Scientist: The target is the ester cyclase from Tabrizicola sp. TH137: MRIFYETFNQNDPNLLDQIIAEDWVHIPAGQGEEPGREGFKKMIPGFAATFADGNLVIEDIVQEGNKVAVRSTYTAKQIGPFAGFPAKGREFTIMTIDIHEFNEEGMVQTTWHLEDWLGGLFQMGAFEQ

The starting nanobody, numbered sequentially along its chain, is: QVQLQESGGGSVQPGGSLTLSCAASGYTFSRYAMGWFRQAPGKENEGVAAITSSDGTTTYADSVKGRFTISRDNAKDTVYLRMNSLKPEDTAIYYCASDRVALLSPRNYDYWGQGTQVTVSS

The predicted pose of the binder on its target:
Amino acid sequence: MRIFYETFNQNDPNLLDQIIAEDWVHIPAGQGEEPGREGFKKMIPGFAATFADGNLVIEDIVQEGNKVAVRSTYTAKQIGPFAGFPAKGREFTIMTIDIHEFNEEGMVQTTWHLEDWLGGLFQMGAFEQ
Amino acid sequence: QVQLQESGGGSVQPGGSLTLSCAASGYTFSRYAMGWFRQAPGKENEGVAAITSSDGTTTYADSVKGRFTISRDNAKDTVYLRMNSLKPEDTAIYYCASDRVALLSPRNYDYWGQGTQVTVSS
Repeated sequence: MRIFYETFNQNDPNLLDQIIAEDWVHIPAGQGEEPGREGFKKMIPGFAATFADGNLVIEDIVQEGNKVAVRSTYTAKQIGPFAGFPAKGREFTIMTIDIHEFNEEGMVQTTWHLEDWLGGLFQMGAFEQ
Repeated sequence: QVQLQESGGGSVQPGGSLTLSCAASGYTFSRYAMGWFRQAPGKENEGVAAITSSDGTTTYADSVKGRFTISRDNAKDTVYLRMNSLKPEDTAIYYCASDRVALLSPRNYDYWGQGTQVTVSS
């Protein structure tokens, strides 16, 4: 499970080859995200260009069967445009939650996810006049 | 450095019992799931039993249900596999492994022990 989160900390999309299935389903898909593992890997460079010094830390894991819920803390600095808002160079800290479902080969087949981007946008100064 | 060390392997007659131990060091044991795996000669590595870190929920391969029991002692940083009613087909090298997630798939485990031999023969 650690490798999924290290992908973002190392900005290395190829780490996903070790943990998510080729036909992995991302729910919801990001804006412009193509299906599957390769589609998600293409999003990683853009994320790295938007947020500097990203640190995604697993806080808690709850498992039932082949489903794993992960609560994480993401800290970064906005250095590129995000959600239509220009960068003000501010640091932010948000909670993220993922629910991963593993297949019988031990790869992640589906991930449901949510990040507190509204809280993040407030911290980034997006709504300041 | 994470280290896992198995012990308690040996030879036993069919119908006998053994308890394997795995001592862990170099990390926060209580935050990690543990699993037991085995590999018989000429066979692929297969999951035997796993136990979660969160609430100690256990999972077993169908071939060992009712005969094997996995347990953990977080005060001693140790996981156990109690094996009862042993059969010749249980003969294998047994490995303990550790990861954040308790699955019976060996691909998911970050840390592995060196193995201990269990032989069941008449």

All structures and binding outcomes here are computed, not measured.

Does A102E, in the binder's CDR3, reduce predicted affinity for the target?

Colleague: Yes, sharply. A102 hydrogen-bonds through its backbone to target Q63, whereas the glutamate variant has no reliable pose. A long, charged side chain may not fit so close to that target strand.

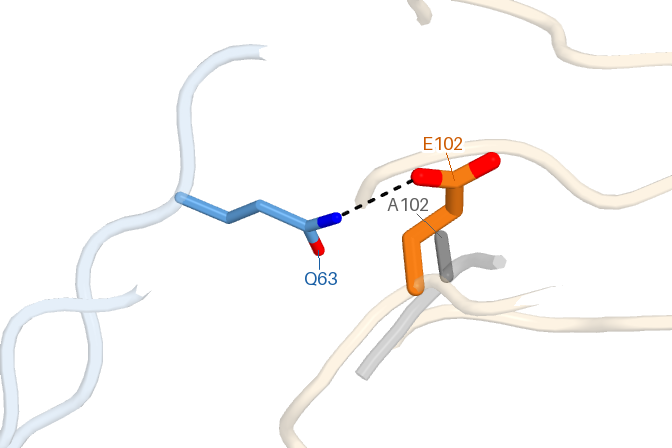
A102E beside target Q63, with the old side chain gray, the new one orange and target residues blue. Here and below, any dashes link polar atoms that lie close in one sampled model; a bond that most other predictions lack is treated as absent in the text.

Scientist: Would you expect L103H, next door, to destabilise the complex?

Colleague: Yes, it is likely destabilised. Leucine rests against target F102, and with histidine the placement becomes uncertain. That hydrophobic contact probably suits a more polar ring poorly.

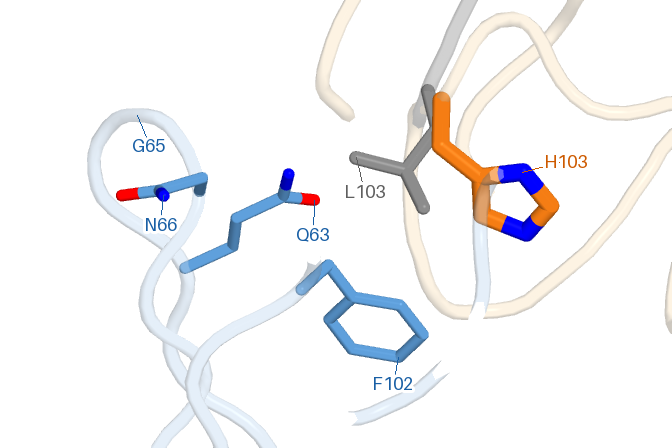
L103H with target Q63, G65, N66 and F102.

Scientist: Is S105Q, also in CDR3, deleterious to binding?

Colleague: No, it is predicted to be about neutral. Serine hydrogen-bonds to the backbone of target E105. Glutamine bonds to the E104 backbone instead and touches E105 and G106, but binder R107 loses contact with G106. The changes seem to cancel, and serine stays.

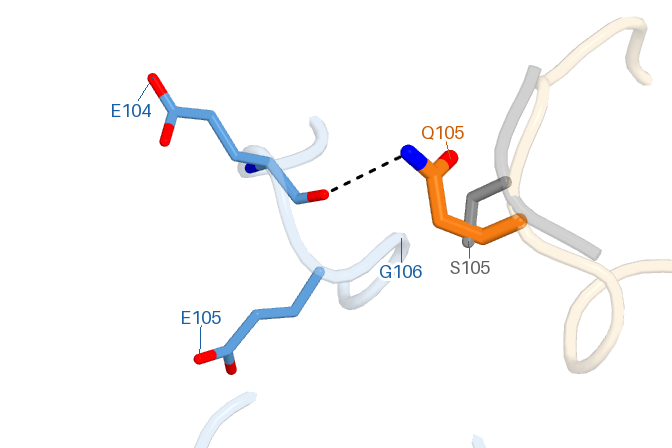
S105Q with target E104, E105 and G106.

Scientist: How would you rate A102S for affinity: positive, negative or null?

Colleague: Negative, by prediction. Alanine's backbone bond to target Q63 gives way to an uncertain pose. Serine adds only a hydroxyl, so this site may be sensitive to even a little bulk or polarity.

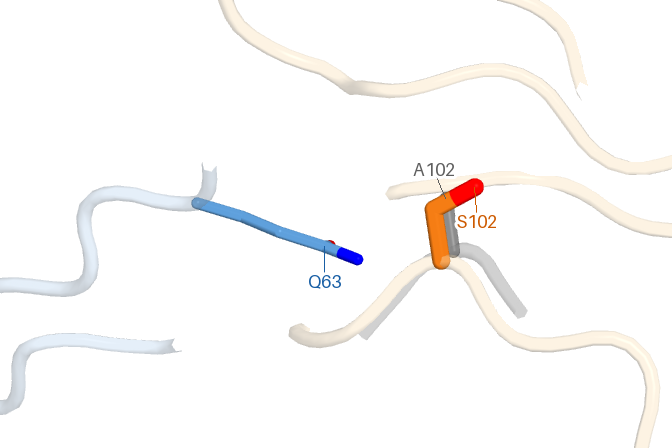
A102S beside target Q63.

Scientist: Does S105K make this a weaker binder?

Colleague: Stronger, according to the prediction, and it becomes the current lead. Lysine gives up serine's hydrogen bond to the target E105 backbone and lies along E105 and G106. Its positive charge may suit this acidic loop, although no salt bridge appears.

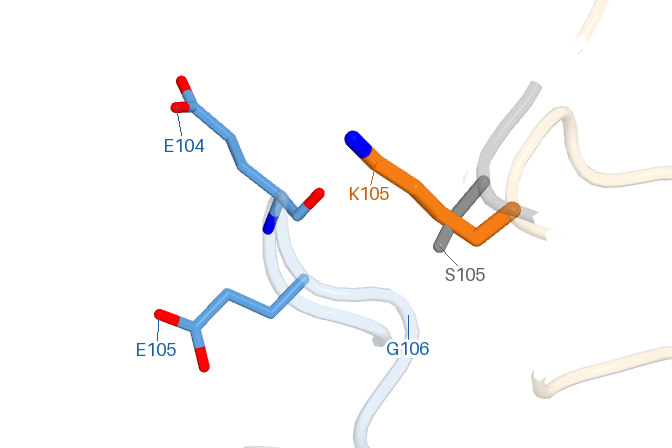
S105K with target E104, E105 and G106.

Scientist: What's the predicted effect of adding R100Y in CDR3?

Colleague: Positive, so the current lead now carries both mutations. Arginine touches only target I61, while tyrosine covers M1, I58 and I61, a hydrophobic patch that plausibly favors a ring. Elsewhere, binder R31 and D99 gain hydrogen bonds to the backbones of target I58 and M1, respectively, and binder V101 reaches target F102.

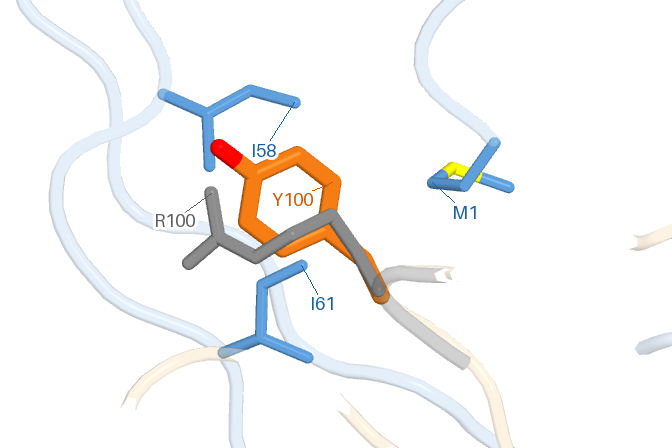
R100Y with target M1, I58 and I61.

Scientist: Does Y100F reduce the current lead's affinity?

Colleague: Yes, predicted affinity falls. Phenylalanine keeps target I58 and I61 but touches R2 in place of M1. The missing hydroxyl seems to matter, though no hydrogen bond from it appears to explain why.

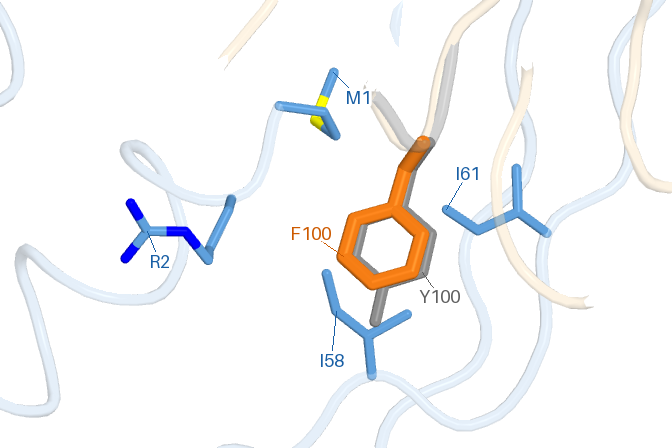
Y100F with target M1, R2, I58 and I61.

Scientist: Would you expect the neighboring D99M to destabilise the complex?

Colleague: Yes, severely in the prediction. Aspartate hydrogen-bonds to the backbone of target M1, and the methionine candidate has no dependable pose. Losing that bond could contribute, or the longer side chain could disturb CDR3.

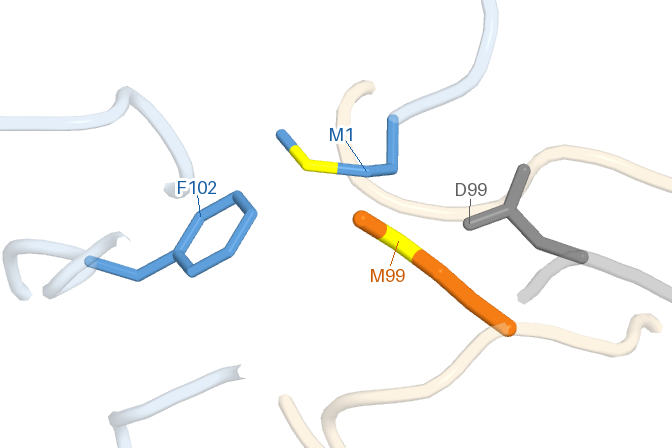
D99M with target M1 and F102.

Scientist: Is the CDR3 pair K105R/N108L deleterious to binding?

Colleague: Yes, it is predicted to be highly deleterious. Arginine keeps lysine's contact with target G106, also touches E104 and E105, and bonds to the E104 backbone. Leucine touches target F102 and G106 but cannot make asparagine's hydrogen bond to the G106 backbone. Binder R107 also loses its hold on target E105, G106 and M107. Those losses probably outweigh the gains, but neither mutation can be blamed individually.

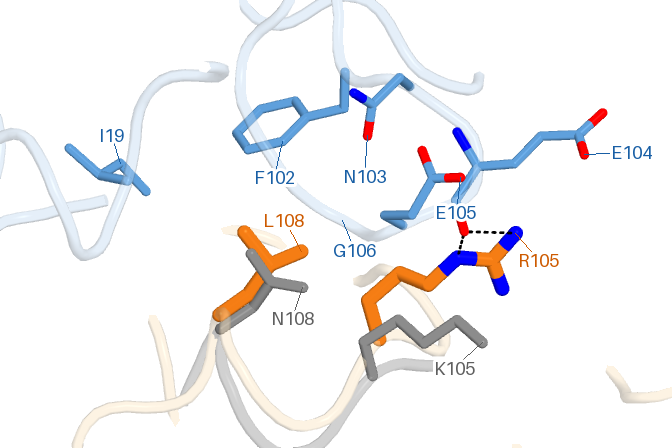
K105R/N108L with target I19, F102, E104, E105 and G106.

Scientist: How would you rate A33G/T57S, in CDR1 and CDR2, for affinity?

Colleague: Positive, most likely, and both join the current lead. Neither position touches the target steadily, before or after. However, binder S54 now contacts target V62 and hydrogen-bonds to the Q63 backbone. The smaller side chains may let CDR2 settle closer, though their contributions can't be separated.

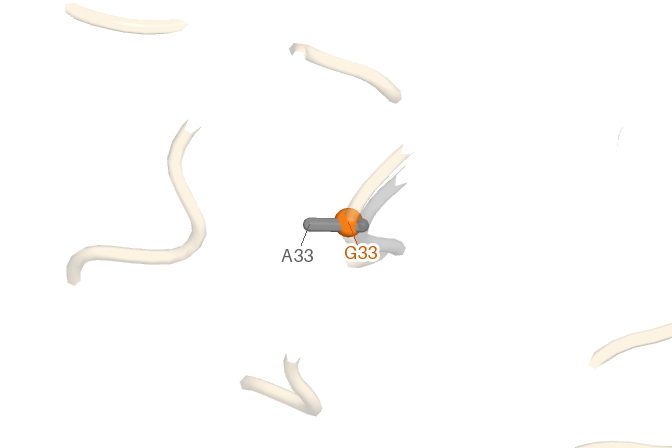
A33G, with no target residue close enough to be drawn.

Scientist: Does D99G make it a weaker binder?

Colleague: No, it is modelled as stronger and becomes the current lead. Glycine gives up the bond to target M1 and makes no steady contact, while binder N108 loses its packing against target G106. The contacts don't explain the gain. Taken with methionine's result, it suggests that small size or flexibility matters more here than the hydrogen bond.

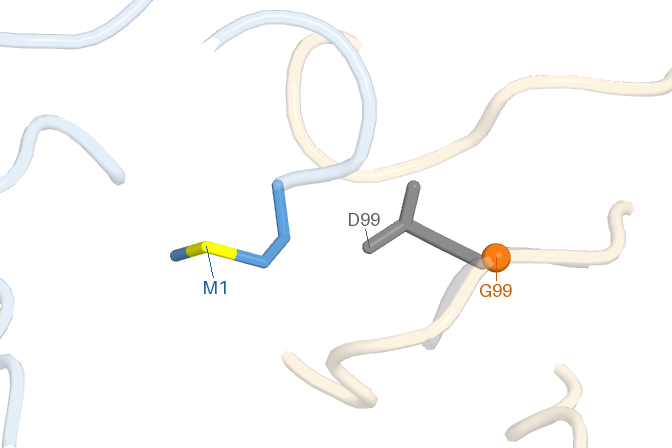
D99G beside target M1.

Scientist: What's the effect of Y100R/K105S, which restores two starting residues?

Colleague: Strongly negative for predicted binding. Tyrosine, now against target R2, I58 and I61, gives way to arginine touching only I61. Serine regains its bond to the target E105 backbone but loses lysine's packing on E105 and G106. That agrees with each mutation's earlier individual benefit.

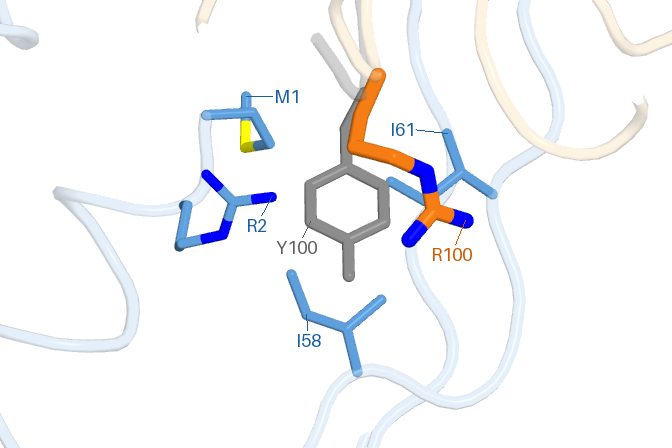
Y100R with target M1, R2, I58 and I61.

Scientist: Does S54G/L103E reduce affinity?

Colleague: Yes, the predicted drop is large, and no convincing pose emerges. Glycine removes the serine side chain beside target V62 and Q63, while glutamate puts a charge where leucine meets target F102. Either could be responsible.

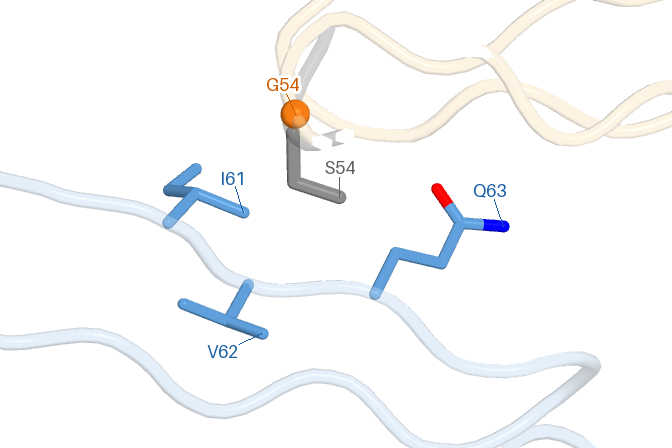
S54G laid onto the earlier design's pose, with target I61, V62 and Q63.

Scientist: Would you expect A102S to destabilise the complex in this newer background?

Colleague: Yes, the computed loss is large this time. Alanine still makes its backbone bond to target Q63, and serine again leaves the pose unresolved. The intervening mutations apparently don't make this site more tolerant.

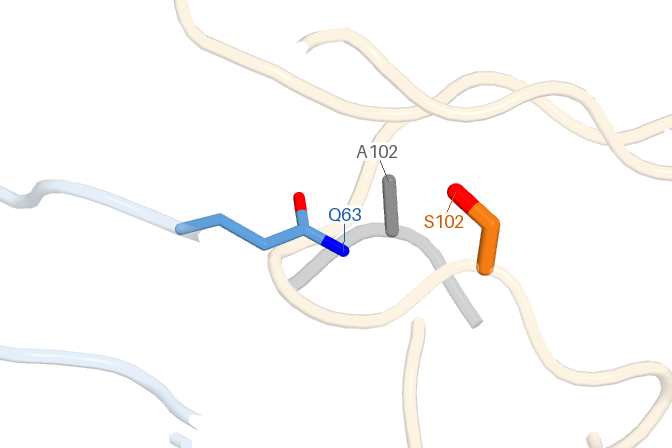
A102S beside target Q63.

Scientist: Is Y100F/A102T deleterious to binding?

Colleague: Yes, markedly so in the prediction. Phenylalanine keeps tyrosine's contacts with target R2, I58 and I61. Threonine retains the backbone bond to target Q63 and adds a second hydrogen bond to it. Yet binder T52 loses its contact with Q63, and S54 its hydrogen bond. Threonine may crowd CDR2 away, but Y100F was already unfavorable alone, so both could contribute.

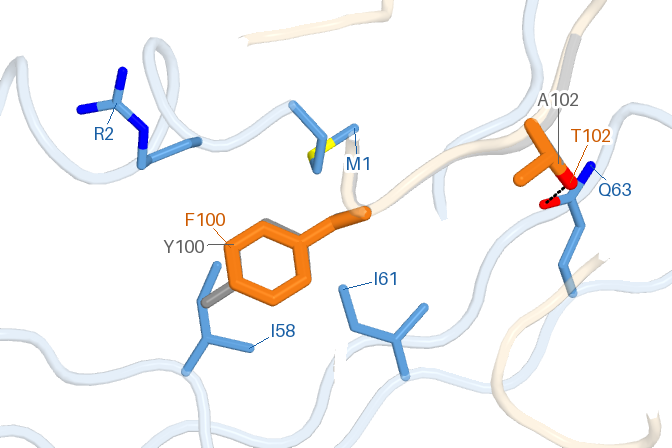
Y100F/A102T with target M1, R2, I58, I61 and Q63.

Scientist: How would you rate D110L, toward the end of CDR3?

Colleague: Strongly negative for predicted affinity. Aspartate both touches target R2 and forms a salt bridge with it. Leucine keeps only the touch, which suggests that the charge pairing is what counts on this helix.

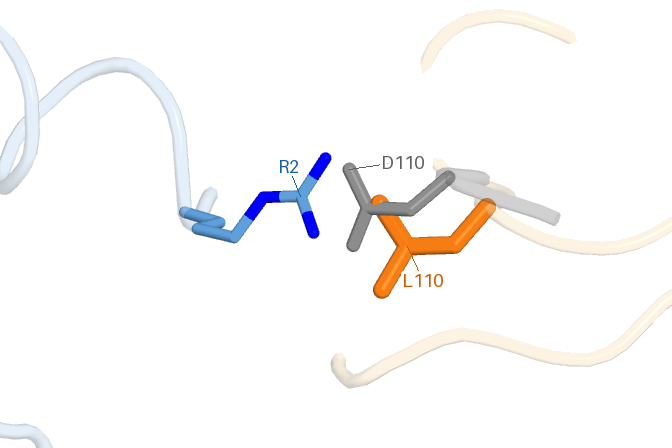
D110L beside target R2.

Scientist: Does A102H/L103R make it a weaker binder?

Colleague: Yes, it is expected to be much weaker, with no trustworthy pose. Histidine adds bulk where alanine bonds to target Q63, and arginine brings charge to leucine's contact with target F102. Both positions have been sensitive alone, so I can't apportion the loss.

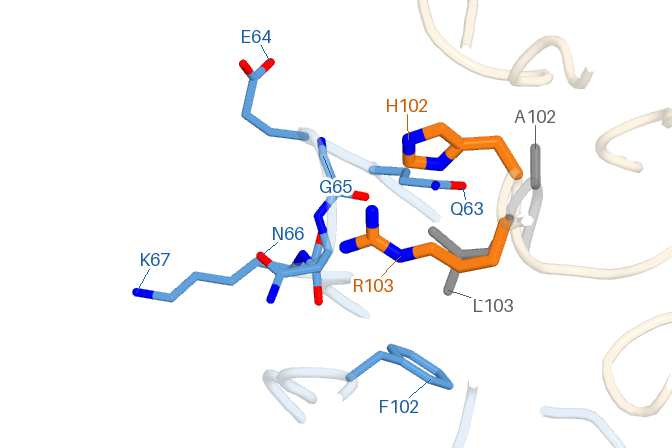
A102H/L103R laid onto the earlier design's pose, with target Q63, G65, N66 and F102.

Scientist: What's the predicted effect of T52S, in CDR2?

Colleague: Negative. Threonine sits against target Q63, whereas serine hardly reaches it. Threonine's extra methyl group probably supplies that contact, so it stays.

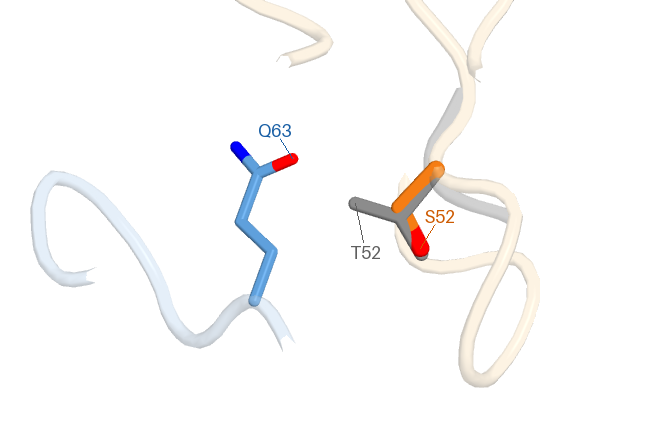
T52S beside target Q63.

Scientist: Which design comes out best overall?

Colleague: The one carrying A33G/T57S/D99G/R100Y/S105K. It is predicted to bind far better than the start, with a confidently modelled interface: QVQLQESGGGSVQPGGSLTLSCAASGYTFSRYGMGWFRQAPGKENEGVAAITSSDGSTTYADSVKGRFTISRDNAKDTVYLRMNSLKPEDTAIYYCASGYVALLKPRNYDYWGQGTQVTVSS

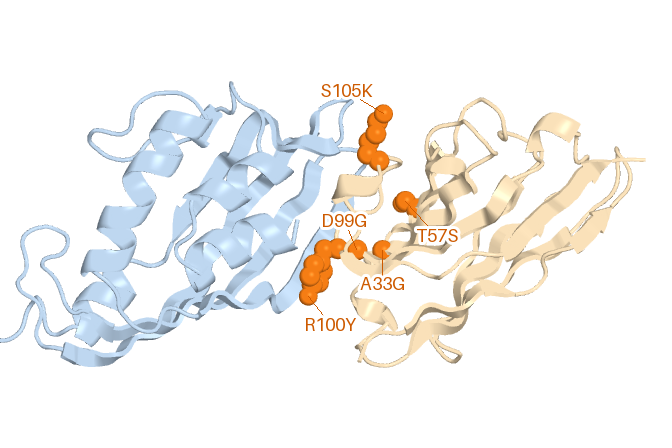
The final complex, with the target pale blue, the binder pale orange and side chains that differ from the start as orange spheres.

Scientist: So what does this target want from a binder?

Colleague: The predictions favor a CDR3 that combines hydrophobic packing with well-placed polar anchors. Binder Y100 covers target I58, I61 and R2, V101 meets target M1, V68 and F102, and L103 also rests on F102. Position 102 favors little alanine, its backbone bonded to target Q63, with CDR2's T52 and S54 gripping the same strand.

Around target E105 and G106, they favor lysine at binder 105, with R107 and N108 bonding to the target's backbone. An acidic residue at binder 110 pairs with target R2. Glycine at 99 and the G33/S57 pair appear to help indirectly.

They argue against larger or polar side chains at binder 102, polar ones at 103 and a long one at 99, and against removing the hydroxyl of Y100, the methyl of T52 or the charge of D110. An added hydrogen bond is also a poor guide when neighboring contacts disappear with it.